Redesigning a nanobody against a bacterial heme-binding protein

The target is a bacterial heme-binding protein, or possibly one domain of it.

Target sequence: MLGNAKYITLEAAQMMAAAGEAEARKNNWNVAIAILDGGANLILFQKMDDTQLGSIDVAIGKARTAVNFKRPTKAIEELIAGGRAGFLALEGVTPLQGGLPVIVDGKAIGAVGVSGVLSAQDEQVAQAAINALG

Starting nanobody: QVQLVESGGGLVQAGGSLRLSCAASGFTFNINIMHWYRQAPGKEREWVAAIIVEDGRTHYADSVKGRFTISRDNAKNTVYLQMNSLKPEDTAVYYCNVLRMISPTKFKEYWGQGTQVTVSA

Predicted complex (target, then binder):
Amino acid sequence: MLGNAKYITLEAAQMMAAAGEAEARKNNWNVAIAILDGGANLILFQKMDDTQLGSIDVAIGKARTAVNFKRPTKAIEELIAGGRAGFLALEGVTPLQGGLPVIVDGKAIGAVGVSGVLSAQDEQVAQAAINALG
Amino acid sequence: QVQLVESGGGLVQAGGSLRLSCAASGFTFNINIMHWYRQAPGKEREWVAAIIVEDGRTHYADSVKGRFTISRDNAKNTVYLQMNSLKPEDTAVYYCNVLRMISPTKFKEYWGQGTQVTVSA
């Protein structure tokens, strides 16, 4: 039996990235924004000018982690901070706040990852991107 | 490369205070999370406290909440554990632990040698 799930279209990803960028600009933040689909494949990446280059792969890693574990990367960071360092043995984990899954109808259909400023600010931008989906 | 040296342990009466230090060398301040662990004789090592270096968020084991405070001094490359209202059950070797990101998906864990804390009744 086959299931059904919504997916993030390119148009939706563009709206999300624009909303995240607008939130960053409102606060004078420069960030990288990565938007991944439900299979953790990159749909759209954008880097605002003057964003530190180390943020590129970190933003992507945050999004991948959020969709793979179906939770904010802050939650994984807190598990590690609480002594669950075994999470670091897993390949492809970026346990830094700033990644959020896109949850629709109880399913993680993608994620947004943001890097460039403080982790809570990164997450604020990611949340603004998700909010663009209504 | 990375070296962690704990200090500040000692003998103290119940109700007293101690401040532990962990001096870090061999890295800049690109570490991500610093922890304190402790191990009492005959027991497994247990997590005590953590600080997320970037923004100062702190986390504590329930057994120490309200009594212990973790903090960091970036200028001295040092993390601290202020231990107040000490109890005999806090007696242990206290270890500093550092998690450092070496790539977006790889972290390394480093341990100090430990400092003894003994709390007498």

The site combines a helical stretch carrying the target's Glu77, Glu78, Ile80 and Ala81 with a greasy patch around Val58, Leu88, Pro95 and Leu96, while Leu118 and Ser119 lie to one side. Numbering is sequential along each chain and follows no antibody scheme.

Every structure here is a model, and every gain, loss or tie is calculated rather than measured. Each variant mutates the nanobody and is compared with the template, the best design up to that point.

1. What do I33R in CDR1 and I52Y in CDR2 do together? Ile33 rests on the target's Ile80 and Ala81, and Ile52 on its Glu77. The variant is predicted to bind far more weakly. Arg33 keeps only Ile80, Tyr52 spreads onto Ala81, and the nanobody's His35 loses its hydrogen bonds to the target backbone. A charge on a nonpolar surface or a crowding ring could be responsible.

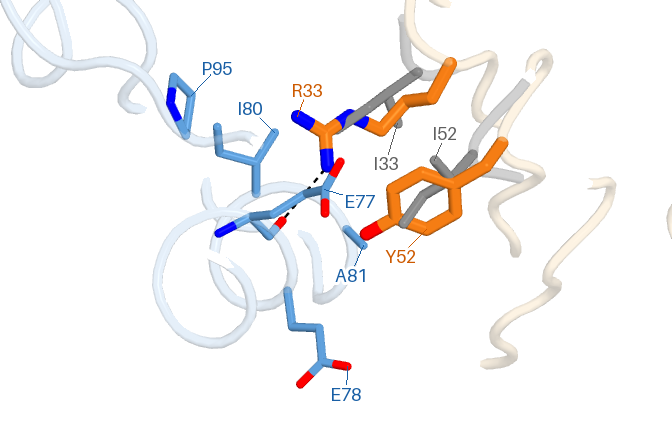
I33R and I52Y near the target's Glu77, Ile80 and Ala81, with old side chains gray, new ones orange and target residues blue. The close-ups each come from a single predicted structure, whose polar contacts are dashed; a bond that most other predictions lack is treated as absent in the text.

2. How does R57K in CDR2 fare with P104H in CDR3? Arg57 forms a salt bridge with the target's Glu77 and a hydrogen bond with Gln97. Pro104 sits against the target's Asp57 and Val58, its backbone bonded to Thr94. These mutations are expected to hurt. Lys57 keeps both partners, but His104 gives up Val58 and Thr94, reaches Ile60, and the nanobody shifts. Histidine may be too large here.

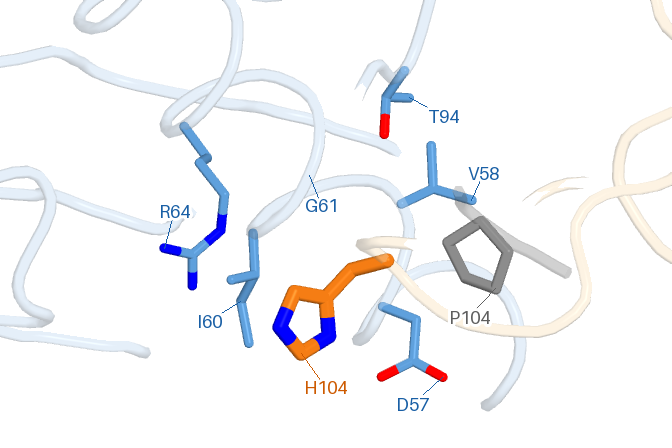
P104H beside the target's Asp57, Val58, Ile60 and Thr94.

3. What about R100K and P104A, both in CDR3? Arg100 has no lasting contact with the target, while Pro104 touches its Asp57, Val58 and Thr94. The pair is predicted to stabilize the complex and becomes the template. Ala104 keeps all of proline's contacts, and Lys100 makes none. Alanine may let the loop settle more comfortably, but the contacts show no obvious gain.

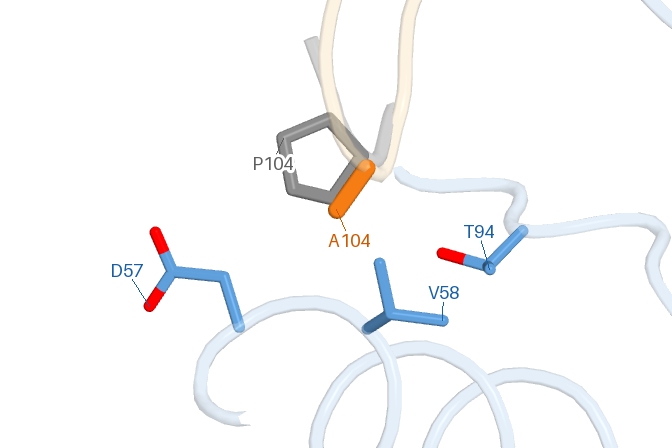
P104A with the target's Asp57, Val58 and Thr94.

4. Is there room for I52Y and A104V? Ile52 now lies against the target's Glu77 and Ala81, and Ala104 occupies the spot by Asp57, Val58 and Thr94. The mutations are expected to hurt badly. The model cannot place this nanobody reliably, so there are no new contacts to read. Both side chains grow, and either could crowd the interface.

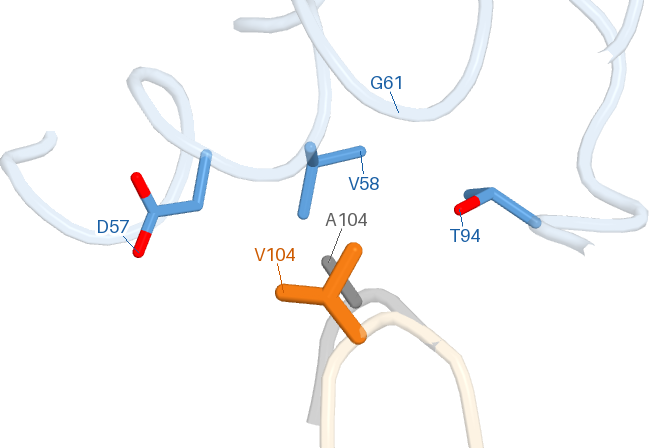
A104V near the target's Asp57, Val58 and Thr94.

5. What happens with I33W and the CDR3 mutation K108R? Ile33 covers the target's Ile80 and Ala81, whereas Lys108 has no regular partner. This variant is predicted to bind more tightly and takes over as template. Trp33 keeps both contacts, adds Glu77 and Pro95, and hydrogen-bonds to the Glu77 backbone. Arg108 stays uninvolved, so the likelier contributor is tryptophan, which offers a broad nonpolar face and a hydrogen-bond donor in one side chain.

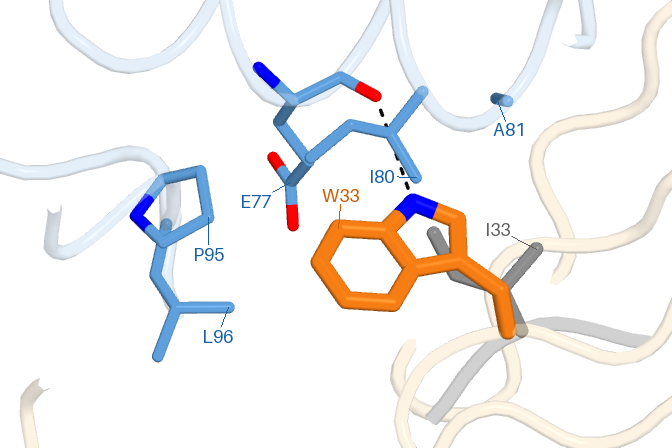
I33W among the target's Glu77, Ile80, Ala81 and Pro95.

6. Where do F29S in CDR1 and S103T in CDR3 lead? Neither original residue touches the target consistently. Together the mutations are expected to help, and both are carried forward. The new residues make no steady contacts either, though the nanobody's Met101 regains its packing against the target's Val58. An indirect effect on loop shape is possible, but the contacts leave the cause open.

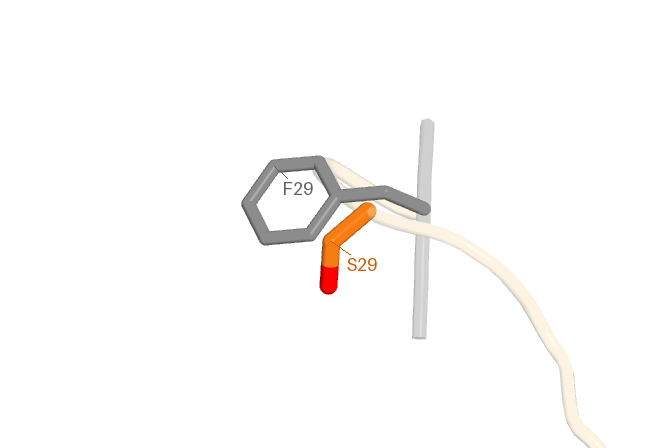
F29S, with no target residue close enough to draw.

7. How does the interface respond to H35N in CDR1 and R57W? His35 touches the target's Ala81. Arg57, close to the target's Lys74, now pairs with both Glu77 and Glu78 and bonds to Gln97. The changes are predicted to destabilize the complex severely. Asn35 loses contact, while Trp57 lies on Glu78 and Ala81, which the nanobody's His59 no longer touches. The bulky ring may displace His59, and asparagine may suit the nonpolar Ala81 poorly.

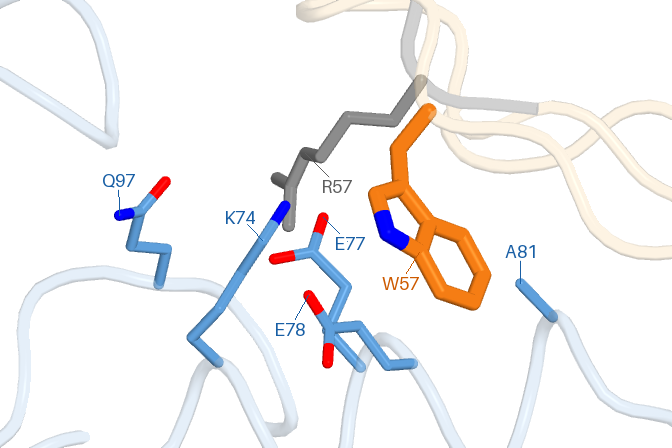
R57W by the target's Glu77, Glu78, Ala81 and Gln97.

8. What comes of E54T in CDR2 and T105N in CDR3? Glu54 packs against the target's Leu118 and Ser119, hydrogen-bonding to the serine's side chain and backbone. Thr105 rests on the target's Gly92. Much weaker binding is predicted. Asn105 still meets Gly92, but Thr54 holds on to nothing. Threonine is probably too short to reach the serine.

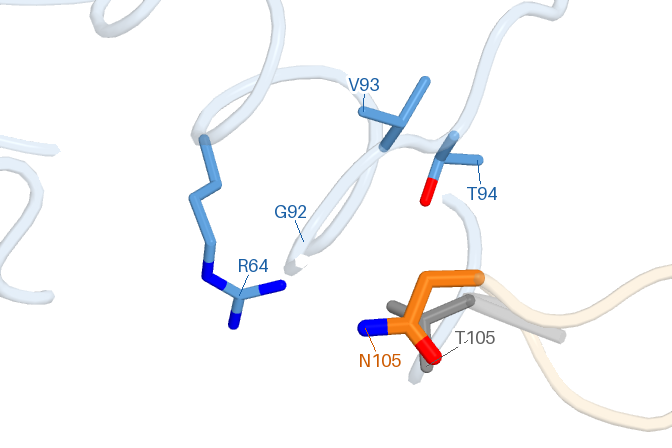
T105N next to the target's Gly92, Val93 and Thr94.

9. What is the effect of R57N with F107W in CDR3? Arg57 bridges to the target's two glutamates, and Phe107 lies on its Leu88 and Pro95. Predicted binding is about the same, so the template stays. Asn57 makes just a hydrogen bond to Glu78, Trp107 adds Leu96, and the nanobody's Asp55 pairs with the target's Lys74. Either arginine's salt bridges are worth little, or the new contacts offset their loss.

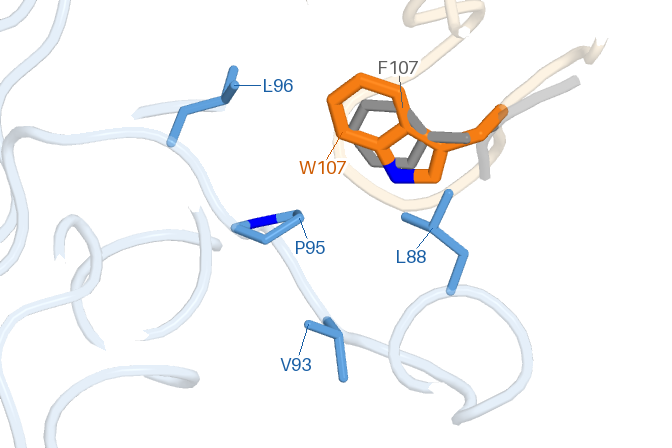
F107W with the target's Leu88, Pro95 and Leu96.

10. How do H35E and the CDR2 mutation H59Y compare with the two histidines? Both histidines touch the target's Ala81, and His59 also meets Glu78. The swap is expected to hurt greatly, and no trustworthy binding arrangement emerges. A negative charge beside a nonpolar spot on an acidic helix is a plausible cause, as is the larger tyrosine.

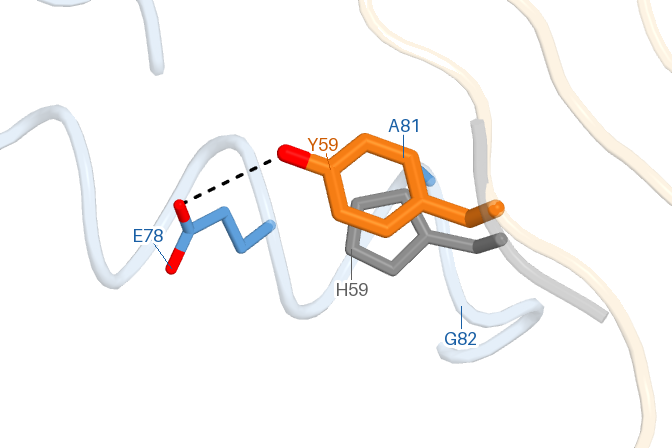
H59Y near the target's Glu78, Ala81 and Gly82.

11. What if E54R and R57E exchange charges within CDR2? Glu54 bonds to the target's Ser119, and Arg57 to its Glu77, Glu78 and Gln97. The exchange is predicted to destabilize the complex strongly. Arg54 touches only Leu118, and Glu57 gains a salt bridge to Lys74 but sits near the like-charged Glu78. Losing the serine bonds, as in variant 8, probably matters, and repulsion may add to the cost.

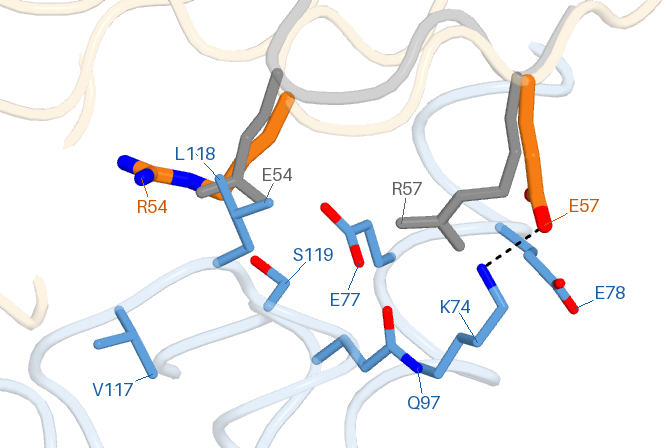
E54R and R57E among the target's Lys74, Glu78, Leu118 and Ser119.

12. How does R57K do alongside L99G in CDR3? Arg57 engages both target glutamates, while Leu99 leans on the target's Leu88. The variant is predicted to bind much more weakly. Lys57 keeps just the Glu78 salt bridge, and Gly99 touches nothing. The nanobody's Trp33 picks up Leu88 but loses Ala81 and its backbone hydrogen bond. Removing leucine may leave a hollow that unsettles the tryptophan.

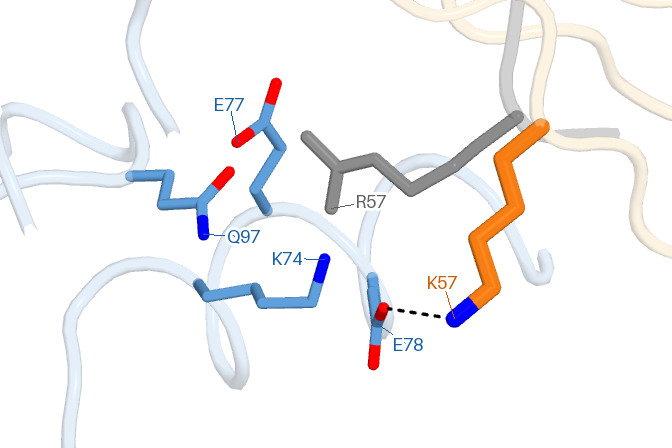
R57K with the target's Lys74, Glu77, Glu78 and Gln97.

13. What follows from D55S in CDR2 and L99V? Asp55 only grazes the target's Gln97, and Leu99 contacts its Leu88. The pair is predicted to stabilize the complex, giving a new template. Ser55 makes no steady contact and Val99 keeps Leu88, while the nanobody's Arg57 and His59 engage the target's Glu78 more fully. Valine preserves the nonpolar contact that glycine lost, and shedding a negative charge near the acidic helix may help.

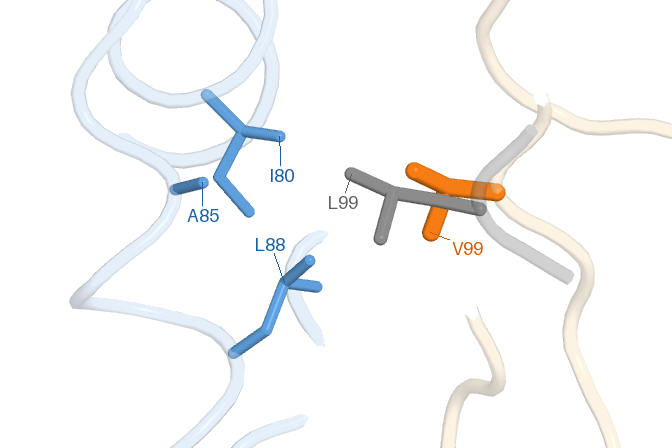
L99V beside the target's Ile80, Ala85 and Leu88.

14. What do H35N and A104R bring? His35 rests on the target's Ala81, and Ala104 on its Asp57 and Val58, with a backbone bond to Thr94. The combination is expected to hurt considerably. Asn35 again loses touch. Arg104 keeps alanine's contacts but comes near the target's Arg64, so charge repulsion may contribute.

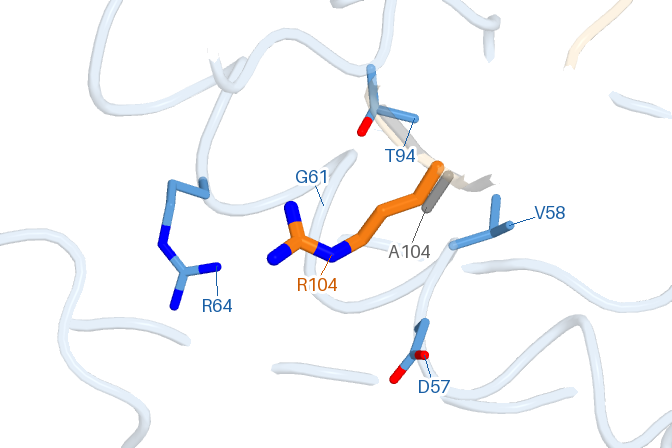
A104R near the target's Asp57, Val58, Arg64 and Thr94.

15. And A104R paired with F107Y? Ala104 has the same partners, and Phe107 now spans the target's Leu88, Pro95 and Leu96. The model predicts far weaker binding. Arg104 again approaches the target's Arg64, Tyr107 loses Leu96, and the nanobody's Met101 leaves Val58. The recurring arginine is a suspect, though tyrosine's hydroxyl may also suit the greasy patch poorly.

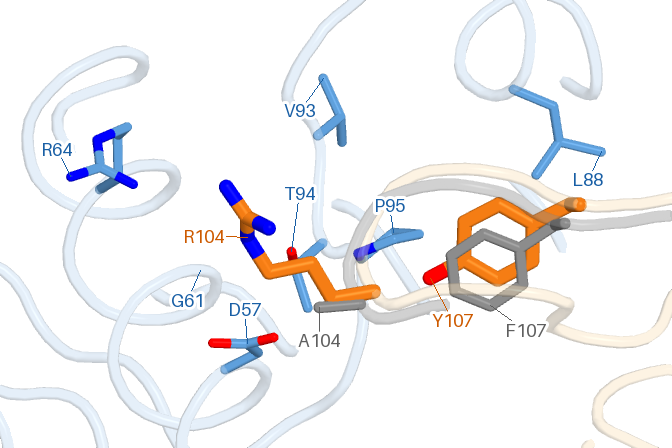
A104R and F107Y with the target's Asp57, Arg64, Leu88 and Pro95.

16. How do H35I and H59V perform? His35 touches the target's Ala81, while His59 covers Glu78, Ala81 and Gly82 and hydrogen-bonds to the glutamate. The predicted effect is roughly neutral, and the template is kept. Ile35 just brushes Ile80, Val59 retains Ala81, and the nanobody's framework Trp47 bonds to the Ala81 backbone. The histidines' contacts seem replaceable, suggesting that asparagine and glutamate at 35 may have suffered from their own polarity.

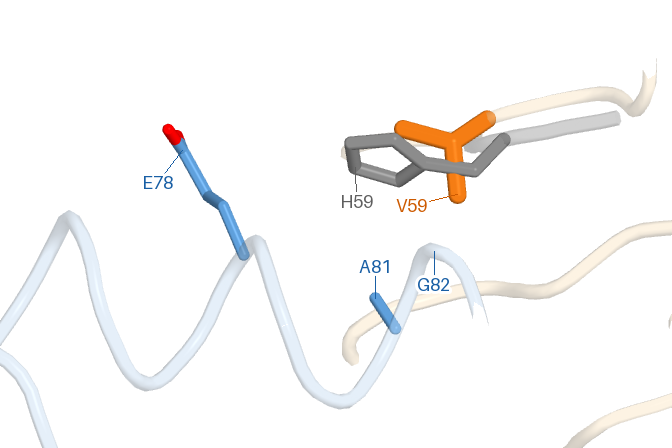
H59V by the target's Glu78, Ala81 and Gly82.

17. What results from A50K in CDR2 and T105M? Ala50 sits against the target's Ala81, and Thr105 against its Gly92. The mutations are predicted to destabilize the complex markedly. Lys50 bonds to the Glu77 backbone and Met105 reaches the target's Arg64, but the nanobody's Trp33 loses its own bond to that backbone, and both Trp33 and Ile52 leave Ala81. The long lysine probably crowds its neighbors.

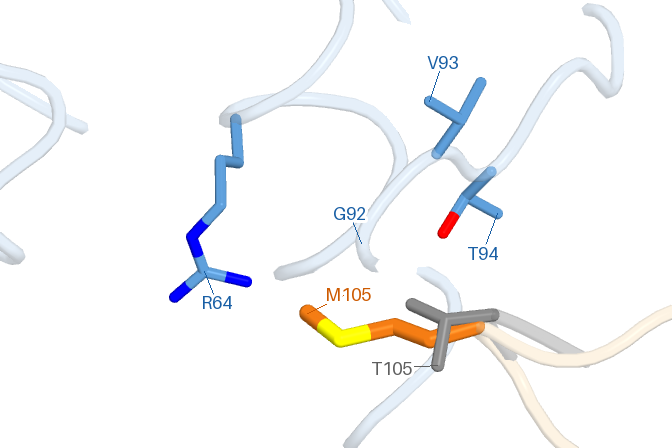
T105M near the target's Arg64, Gly92 and Thr94.

The best design overall is variant 13, which carries F29S, I33W, D55S, L99V, R100K, S103T, P104A and K108R. It is predicted to bind far more tightly than the starting nanobody, with a confidently modelled interface.

Final sequence: QVQLVESGGGLVQAGGSLRLSCAASGFTSNINWMHWYRQAPGKEREWVAAIIVESGRTHYADSVKGRFTISRDNAKNTVYLQMNSLKPEDTAVYYCNVVKMITATKFREYWGQGTQVTVSA

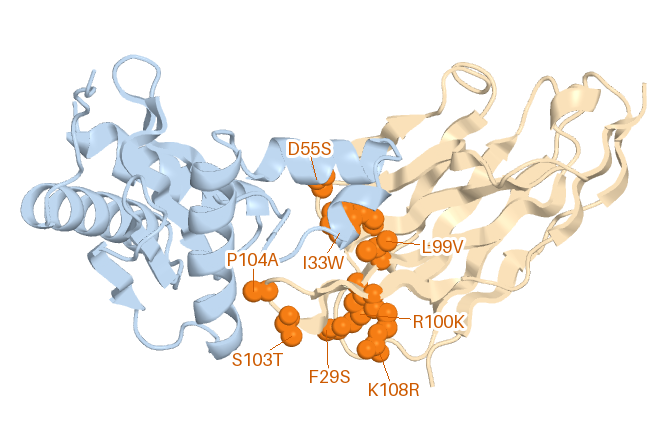
The final complex, with the target pale blue, the nanobody pale orange and the mutated side chains as orange spheres.

So what does this target want? Mutations always came in pairs, so lessons about single positions are inferences. The predictions favor a snug, mostly nonpolar cover over the target's Ile80 and Ala81, with the nanobody's Trp33 reaching from there to Leu88, Pro95 and Leu96, and Ala50 and Ile52 alongside. In CDR3, they favor valine or leucine at 99, methionine at 101, a small residue at 104 and phenylalanine or perhaps tryptophan at 107. The key polar anchor appears to be the nanobody's Glu54, bonded to the target's Ser119. Arginine at 57 suits the acidic helix, though asparagine may serve, and the histidines at 35 and 59 can jointly give way to compact nonpolar residues.

The predictions argue against replacing Glu54, emptying position 99, enlarging 50, 52 or 104, and putting asparagine or glutamate at 35. They also discourage positive charge near the target's Arg64 and negative charge facing its Glu78.